# Engineering a minibinder against a Planctomycetia protein

The target is a carboxypeptidase regulatory-like domain-containing protein from Planctomycetia. Its binding site is a largely hydrophobic patch of strands bordered by loops.

Target sequence: MIQRISRATVCIMLAGCLTTFTACSTKPSYQEVEIYPTSGSVTVKGEPAYGAVVILHPQGDVGMTKGNRVFAKVKEDGTFAMTTYITEDGAPAGEYLATVIWPLDPNARGPSPDRLRGKYATASQSDLTVMVEEGENQIPPWEL

The binder has 64 residues, arranged as two helices joined by a loop.

Starting sequence: NEKIRIMIKFLREIIEFMRDYMDDLAKNGGGFSKEELIQYMVYLWEKYAILRQELYKLEKEDAQ

Predicted complex (target, then binder):
């Protein structure tokens, strides 16, 4: 049930029609902490985990406010890049546990069964560790 | 210009509403199961990042 979001979803979609510009690189007003490019890849039994969702859960204080998350969606080739503030901008420095959910239907807005059966779905169940340092970060490939 | 400032104000209001909604949803669950909530929150976070990027572009244009 997702009744409480229909108006916000429409506004989001209107703002999403913005393939217009490459902007000059300057520090964004919304950015609370320094972030660093962070990317990786996910395969399951040798197949790219297209549409999987990766969330990085900080193991300490990384300086972000409660409303922000560090996440990525796995691309068709199995690669991903972390989003914190804007698309694929990176992650704060620090230690994280990563969770991975691989929806059967990656385009569903509602529930879709996790193809990984919850094995990596929560920080308490996952053993995927990520360390983000200053500079560019390449997470070792995950074969799940 | 004045039209850009109007758009900035409007977009800021939408972004704040969406942030508050996502914070409330994360805390209270919104009637969703854990599995539903995780997938829905990621959908919202993706759209939120896009909106934030648009606001940043407009703010840079206005500052010129």
């Amino acid at each position: 049930m997702i009744q409480r979001i229909s108006r916000a979803t429409v506004c989001i979609m209107l703002a999403g029609c913005l393939t217009t510009f490459t902007a000059c690189s300057t520090k964004p007003s919304y950015q609370e902490v320094e972030i660093y490019p962070t990317s990786g890849s996910v395969t399951v039994k040798g197949e790219p985990a297209y549409g999987a969702v990766v969330i990085l859960h900080p193991q300490g204080d990384v300086g972000m406010t409660k409303g922000n998350r560090v996440f990525a969606k796995v691309k068709e080739d199995g690669t991903f890049a972390m989003t914190t503030y804007i698309t694929e901008d990176g992650a704060p420095a620090g230690e994280y546990l990563a969770t991975v959910i691989w929806p059967l239907d990656p385009n569903a807005r509602g529930p879709s069964p996790d193809r990984l059966r919850g094995k990596y779905a929560t920080a308490s169940q996952s053993d995927l560790t990520v360390m983000v340092e200053e500079g560019e970060n390449q997470i070792p490939p995950w074969e799940l | 210009n004045e039209k850009i400032r109007i758009m900035i104000k409007f977009l800021r209001e939408i972004i704040e509403f969406m942030r508050d909604y996502m914070d409330d949803l994360a805390k209270n669950g919104g009637g969703f199961s854990k599995e539903e909530l995780i997938q829905y929150m990621v959908y919202l976070w993706e759209k939120y990042a896009i909106l934030r990027q648009e606001l940043y572009k407009l703010e840079k244009e206005d500052a010129q």

All structures and changes in binding described here are computed predictions, not laboratory measurements.

At the start, the binder meets the target through helix 2. Its I38, V42 and W45 cover the target's strand residues V53, I55, F71 and I101, while E46 forms a salt bridge with target K73. Toward one end of the helix, Q39 hydrogen-bonds to the backbone of target S112. Toward the other, A49 and Q53 rest against target I86.

Each mutant is made from, and compared with, the best design so far, called the incumbent. Residues belong to the binder unless identified as the target's.

## 1. M22L and A26E

With M22L and A26E, both in helix 1, computed binding goes up. Neither position has a lasting contact with the target before or after. The binder shifts, however, bringing M7, F17 and M18 against target F21, R109 and L14, respectively. The benefit may therefore be indirect, and it cannot be assigned to either edit alone. This mutant becomes the incumbent.

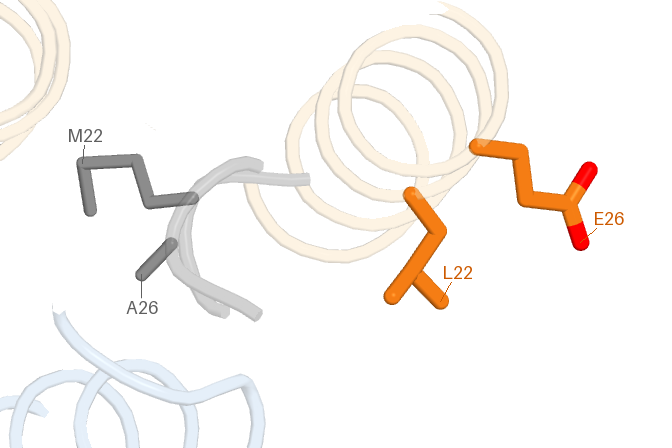
M22L and A26E, with the old binder laid onto the new pose, old side chains in gray and new ones in orange; target residues, blue in close-ups, are too distant to appear here. These views use one predicted model apiece and draw its polar contacts as dashes; the text counts only contacts that most of the models share.

## 2. Q39Y and Y48T

The helix 2 edits Q39Y and Y48T make the modelled interaction much weaker. In the incumbent, Q39 touches target P111 and hydrogen-bonds to the backbone of target S112, while Y48 lies against target T20. The mutant cannot be placed reliably on the target. A bulky ring at 39 may forfeit the hydrogen bond, and threonine at 48 has less reach, but the two effects are not separated. Neither edit is kept.

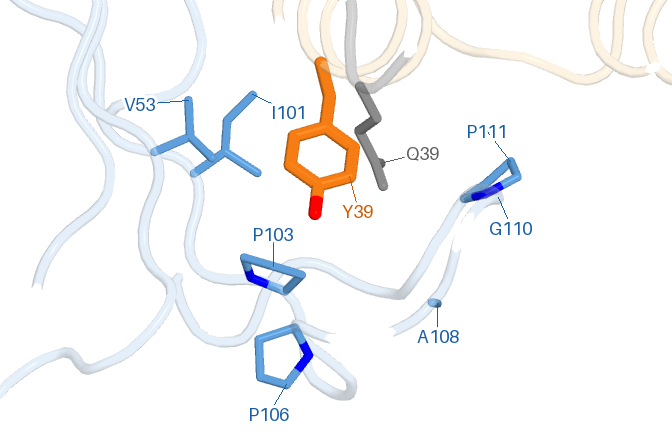
Q39Y among target V53, I101, P103, P106 and P111.

## 3. G31Y and L51I

Combining G31Y in the loop with L51I in helix 2 leaves predicted affinity about the same. Neither site engages the target steadily in either design. A shift brings V42 onto target I55 but removes contacts made by M7, M18 and Y48, so gains and losses may cancel. The incumbent stays.

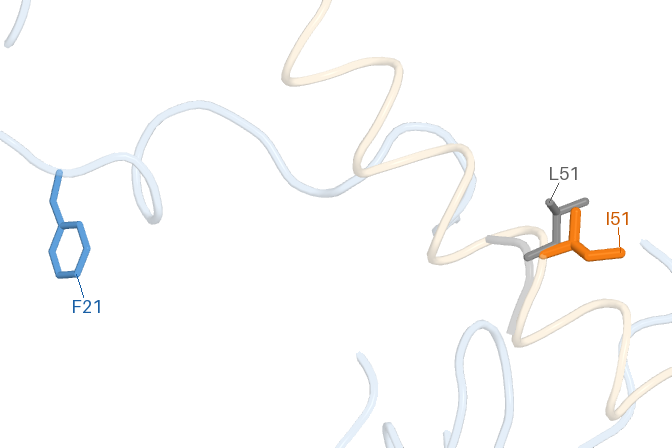
L51I near target F21.

## 4. E46V and A49E

The mutant carrying E46V and A49E in helix 2 ranks far worse. E46 had rested on target F71 and paired with target K73, and A49 had fitted against target I86. No dependable binding arrangement emerges for the mutant. Valine cannot preserve the salt bridge, and glutamate would bring bulk and charge to a hydrophobic contact. Either could account for the loss, and both are discarded.

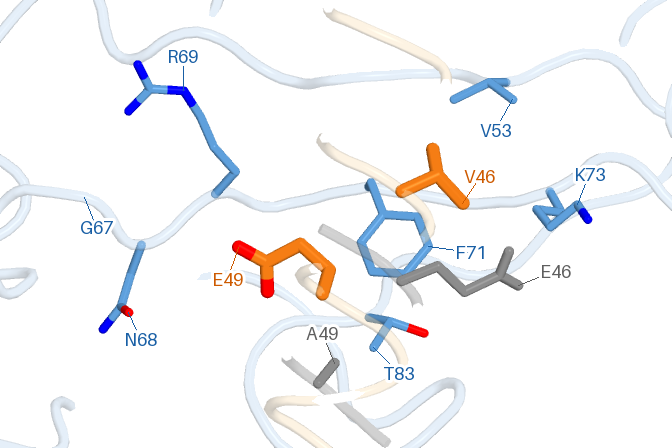
E46V and A49E, with target residues including N68, R69, F71 and K73.

## 5. K34S

K34S, near the beginning of helix 2, sends computed binding sharply down. K34 has no persistent target partner, and the mutant's position on the target is uncertain, so the contacts do not explain the result. Lysine is retained.

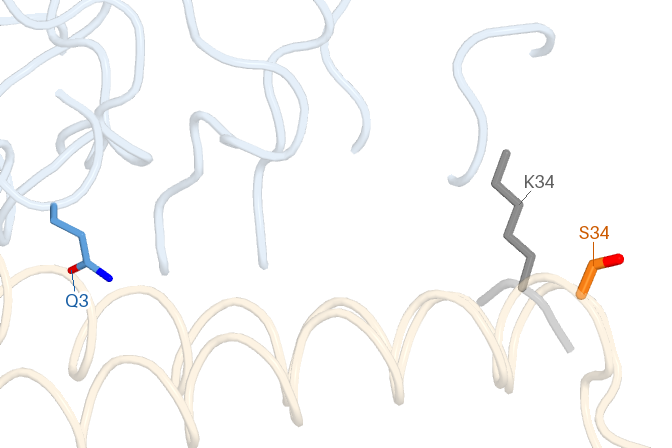
K34S near target Q3.

## 6. M41E

M41E in helix 2 gives a poorer predicted binder. Methionine made no steady target contact, whereas glutamate forms a salt bridge with target R69. The binder also moves: V42 gains target I55 and W45 gains target G67 and N68, but M7, F17 and M18 lose their contacts. The new charge pair apparently fails to repay the cost of the rearrangement, and the edit is dropped.

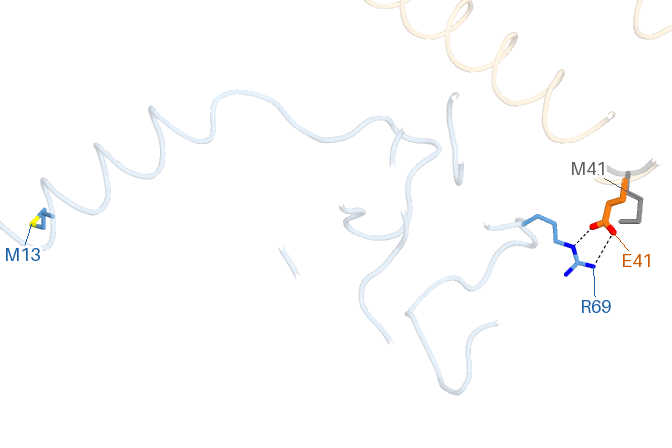
M41E with target M13 and R69.

## 7. K34Q

With K34Q, predicted affinity is much lower. As with serine, no lasting contact of the lysine is at stake, yet the mutant has no reliable placement. Glutamine is longer than serine and better suited to a helix, so the shared loss of positive charge may be what matters, although no contact demonstrates this. K34 stays.

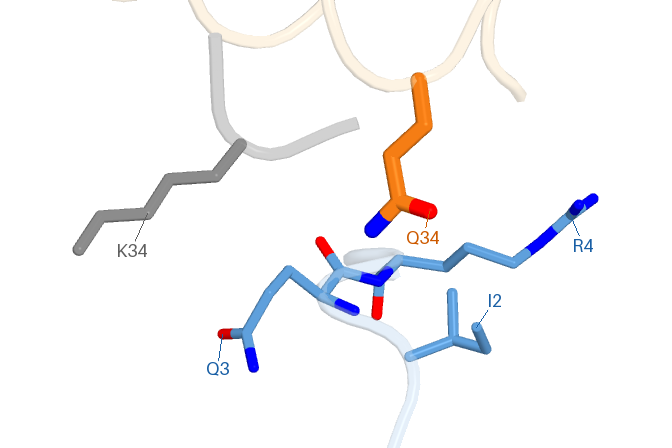
K34Q laid onto the incumbent's pose, near target I2, Q3 and R4.

## 8. L55V and E59K

L55V and E59K, late in helix 2, greatly weaken the modelled interaction. L55 had leaned on target C24, while E59 only grazed target C24, S25 and K27. The new contacts cannot be established. Valine is shorter and less favorable in a helix than leucine, and lysine could repel target K27, so either edit may contribute. Both are set aside.

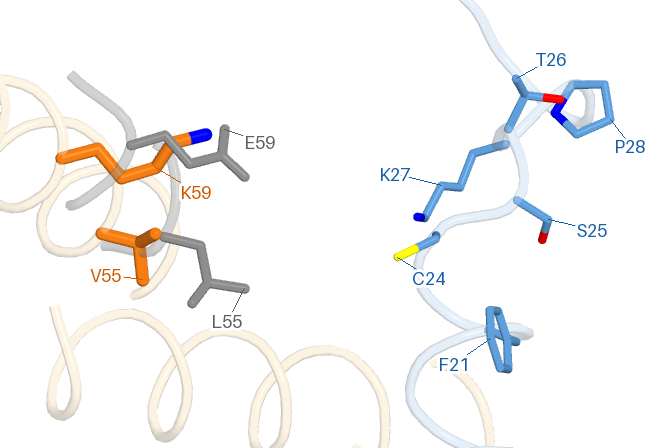
L55V and E59K beside target F21 and the stretch from C24 to P28.

## 9. E59Y

E59Y on its own ranks far worse. The glutamate's faint contacts with target C24, S25 and K27 hardly explain so large a change, and the mutant offers no trustworthy complex to inspect. The negative charge may act over a longer range, since this part of the target includes a lysine. E59 is retained.

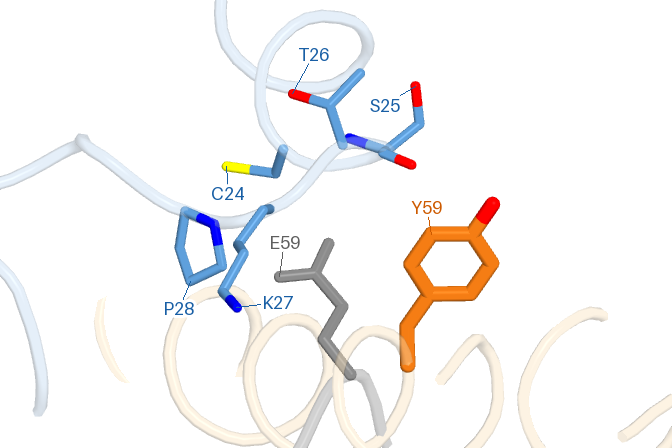
E59Y superimposed on the incumbent's pose, beside target C24 through P28.

## 10. W45R

Computed binding goes down with W45R in the middle of helix 2. Tryptophan had spread its broad ring system over target I55, R69 and F71; where the arginine mutant sits is unclear. Arginine probably covers this patch less well, and it would bring a positive charge close to target R69. The incumbent keeps W45.

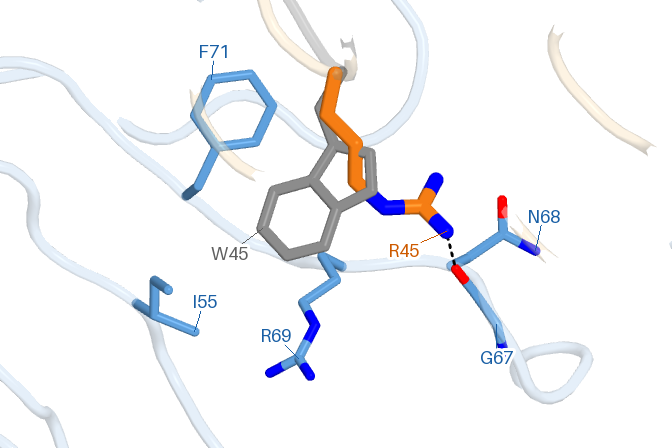
W45R with target I55, G67, N68, R69 and F71.

## 11. Q53R and E59I

Together, Q53R and E59I in helix 2 make a much poorer predicted binder. Q53 had touched target I86 and hydrogen-bonded to target T87, while E59 lay at the fringe of the interface. The mutant finds no convincing position. Arginine may disrupt the hydrogen bond, but the charge at 59 is also lost again, so the cause is unresolved. Neither edit is carried forward.

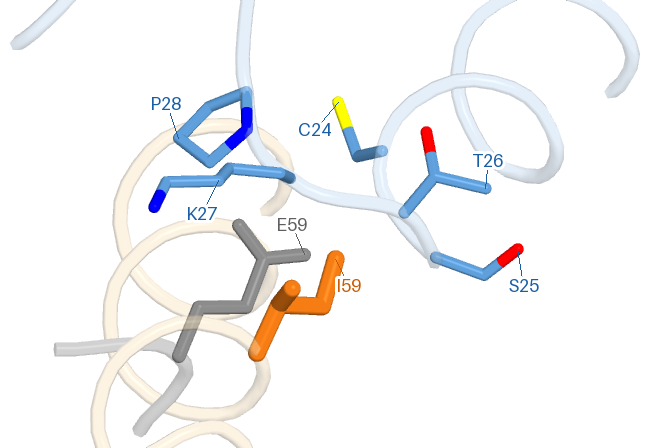
E59I laid onto the incumbent's pose, alongside target C24 through P28.

## 12. E35W and E59T

Predicted affinity is far lower with E35W and E59T, at opposite ends of helix 2. E35 had rested against target I101 and A121, and E59 had skimmed the surface near target K27. The mutant's contacts are uncertain. Tryptophan may be too large for its site, although removing E59 could be enough by itself. Both glutamates stay.

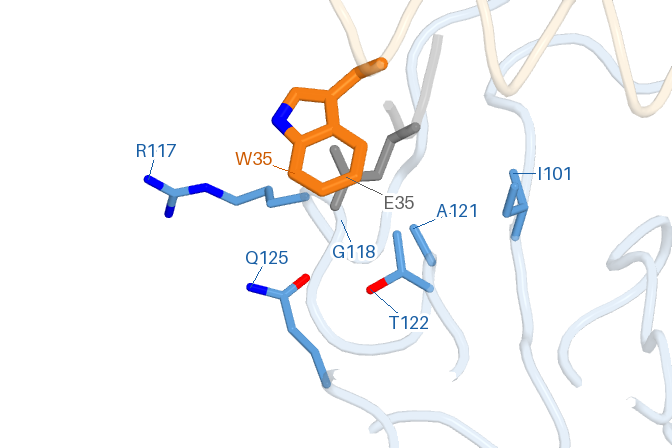
E35W among target I101, R117, A121 and Q125.

## 13. G31F and M41E

Pairing the loop edit G31F with M41E gives a mutant that ranks worse. Neither original residue holds a steady target contact, and the mutant cannot be positioned with confidence. M41E already ranked worse alone, so phenylalanine at 31 evidently does not rescue it. The incumbent is unchanged.

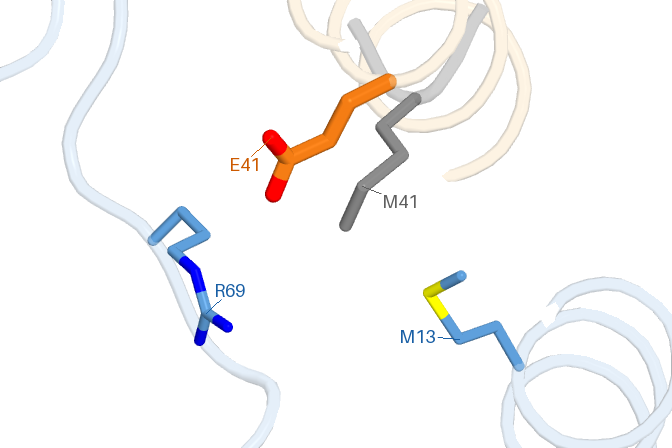
M41E from the double mutant, laid onto the incumbent's pose near target M13 and R69.

## 14. L25Y and L44V

The modelled interaction gets weaker with L25Y in helix 1 and L44V in helix 2. Neither leucine consistently touches the target, and the mutant's placement is doubtful, leaving no explanation in the contacts. The edits might disturb the binder's own helices. Both leucines are kept.

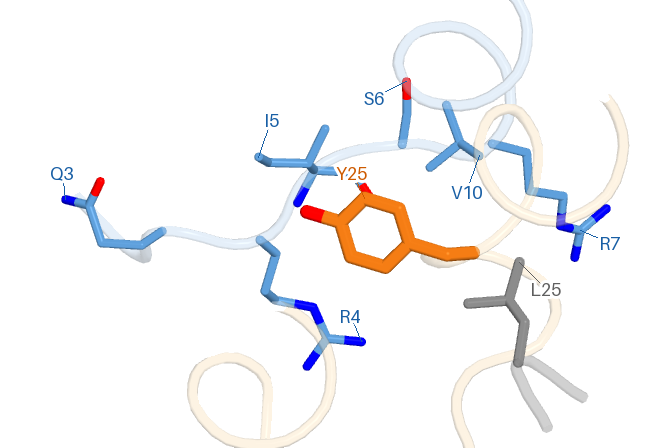
L25Y superimposed on the incumbent's pose, near target Q3 through R7 and V10.

## 15. Y56R

With Y56R in helix 2, predicted affinity is higher. Tyrosine had lain against target Y30. Arginine instead forms a salt bridge with target E32 and rests on target I86. It plausibly suits this mixed surface because its charged tip can meet the acid while its hydrocarbon stem covers a nonpolar neighbor. The binder shifts, giving up the contacts of M18 with target L14 and Y48 with target T20. This mutant becomes the incumbent.

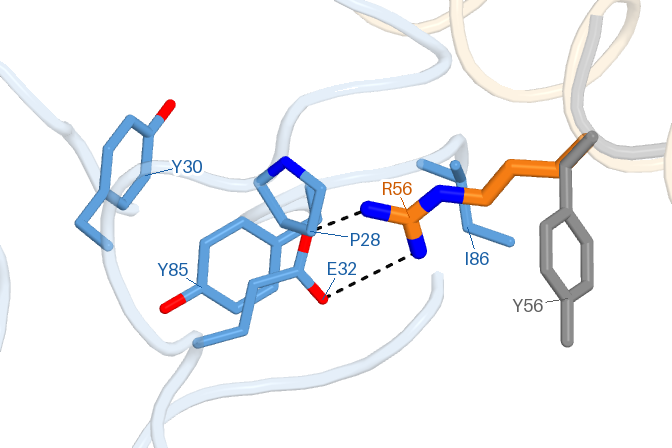
Y56R with target P28, Y30, E32, Y85 and I86.

## 16. F17D and Y43T

F17D in helix 1 and Y43T in helix 2 send computed binding steeply down. Y43 had pressed against target R109, which F17 touched only lightly. Aspartate could in principle pair with that arginine, but no reliable complex is predicted. Losing both aromatic rings may cost packing against the target or within the binder. Neither edit is adopted.

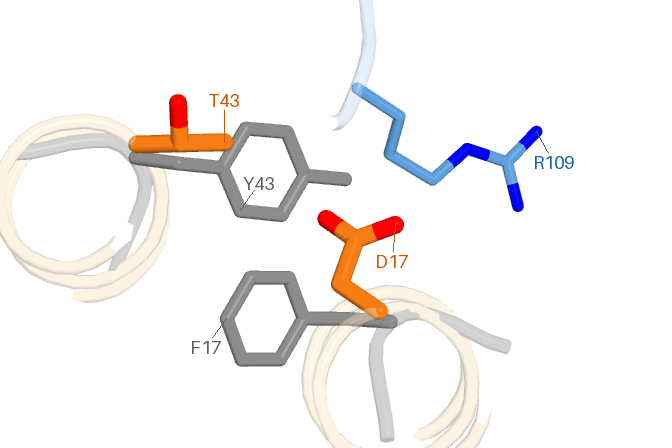
F17D and Y43T laid onto the incumbent's pose, beside target R109.

## 17. D20N and Y48K

D20N in helix 1 and Y48K in helix 2 yield a much better predicted binder. D20 had formed a salt bridge with target R109, whereas N20 has no steady partner. Conversely, Y48 had no lasting contact in this incumbent, and K48 hydrogen-bonds to target N68.

The binder also repositions. R19 meets target T65 and K66 and hydrogen-bonds to the latter's backbone, while E16 loses its salt bridge with target R109 and E35 leaves target I101 and A121. The pair of edits seems to trade a hold on target R109 for a better fit along the target's T65 to N68 loop. Their separate contributions are unknown, and both pass into the new incumbent.

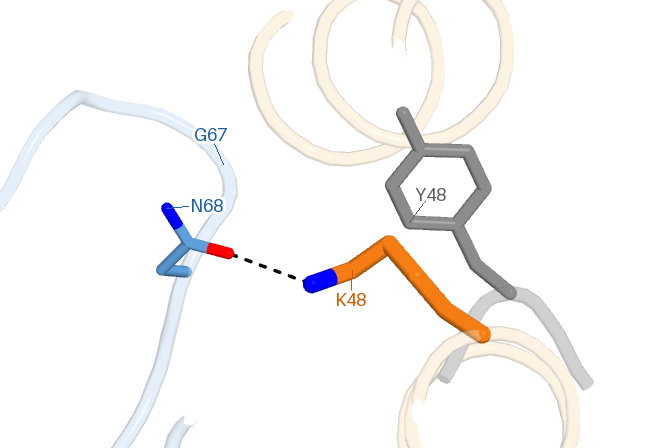
Y48K beside target G67 and N68.

## 18. R19E and E36A

The modelled interaction gets stronger with R19E in helix 1 and E36A in helix 2. R19 had run along target T65 to N68, hydrogen-bonding to target S29 and the backbone of target K66. E19 touches target G67 and hydrogen-bonds to target N68, while A36 preserves the contact with target P111.

Elsewhere, N20 gains a hydrogen bond to target K66, K48 gains one to the backbone of target G67, and K27 no longer sits close to the like charge of target K66. Less positive charge facing this basic loop is a plausible explanation, though R19E is not tested apart from E36A. Both edits are kept.

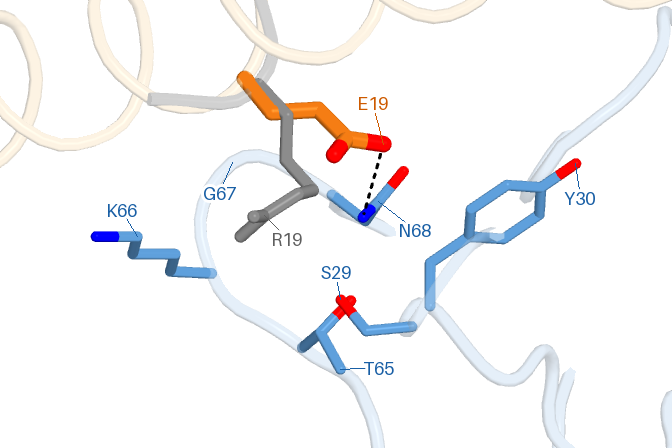
R19E with target S29, Y30 and T65 through N68.

## The final design and what the target favors

Mutant 18 is the best design overall and ranks far better than the start. It carries R19E, D20N, M22L, A26E, E36A, Y48K and Y56R.

Final sequence: NEKIRIMIKFLREIIEFMENYLDDLEKNGGGFSKEALIQYMVYLWEKKAILRQELRKLEKEDAQ

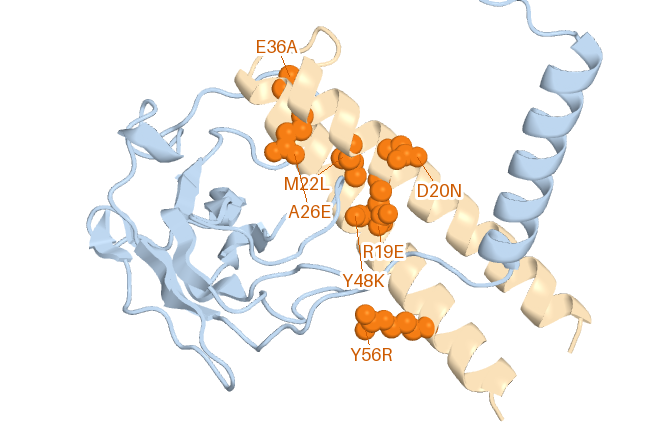
The final complex, with the target in pale blue, the binder in pale orange and side chains that differ from the start as orange spheres.

The predictions favor a hydrophobic center on helix 2: aliphatic I38 and V42 and the large aromatic W45 cover target V53, I55, F71 and I101. Beside them, an acid at 46 pairs with target K73, and the small A49 joins Q53 against target I86. Arginines at 52 and 56 combine packing on that isoleucine with salt bridges to target E32.

Along the target's basic K66 to R69 loop, the favored partners are polar or acidic. E19, N20 and K48 supply hydrogen bonds, D23 lies against target K66, and E26 now pairs with target R69. At the edges, R12 meets target P28 and Y30, and alanine at 36 suffices to touch target P111.

The predictions argue against arginine at 45, glutamate at 41, and replacing K34 or E59, even though those two residues make little direct contact. Evidence from paired edits also cautions against disturbing Q39, E46, A49, Q53 or the aromatics at 17 and 43. An added salt bridge is not enough in itself to raise predicted affinity, so each one is best judged together with what happens across the rest of the interface.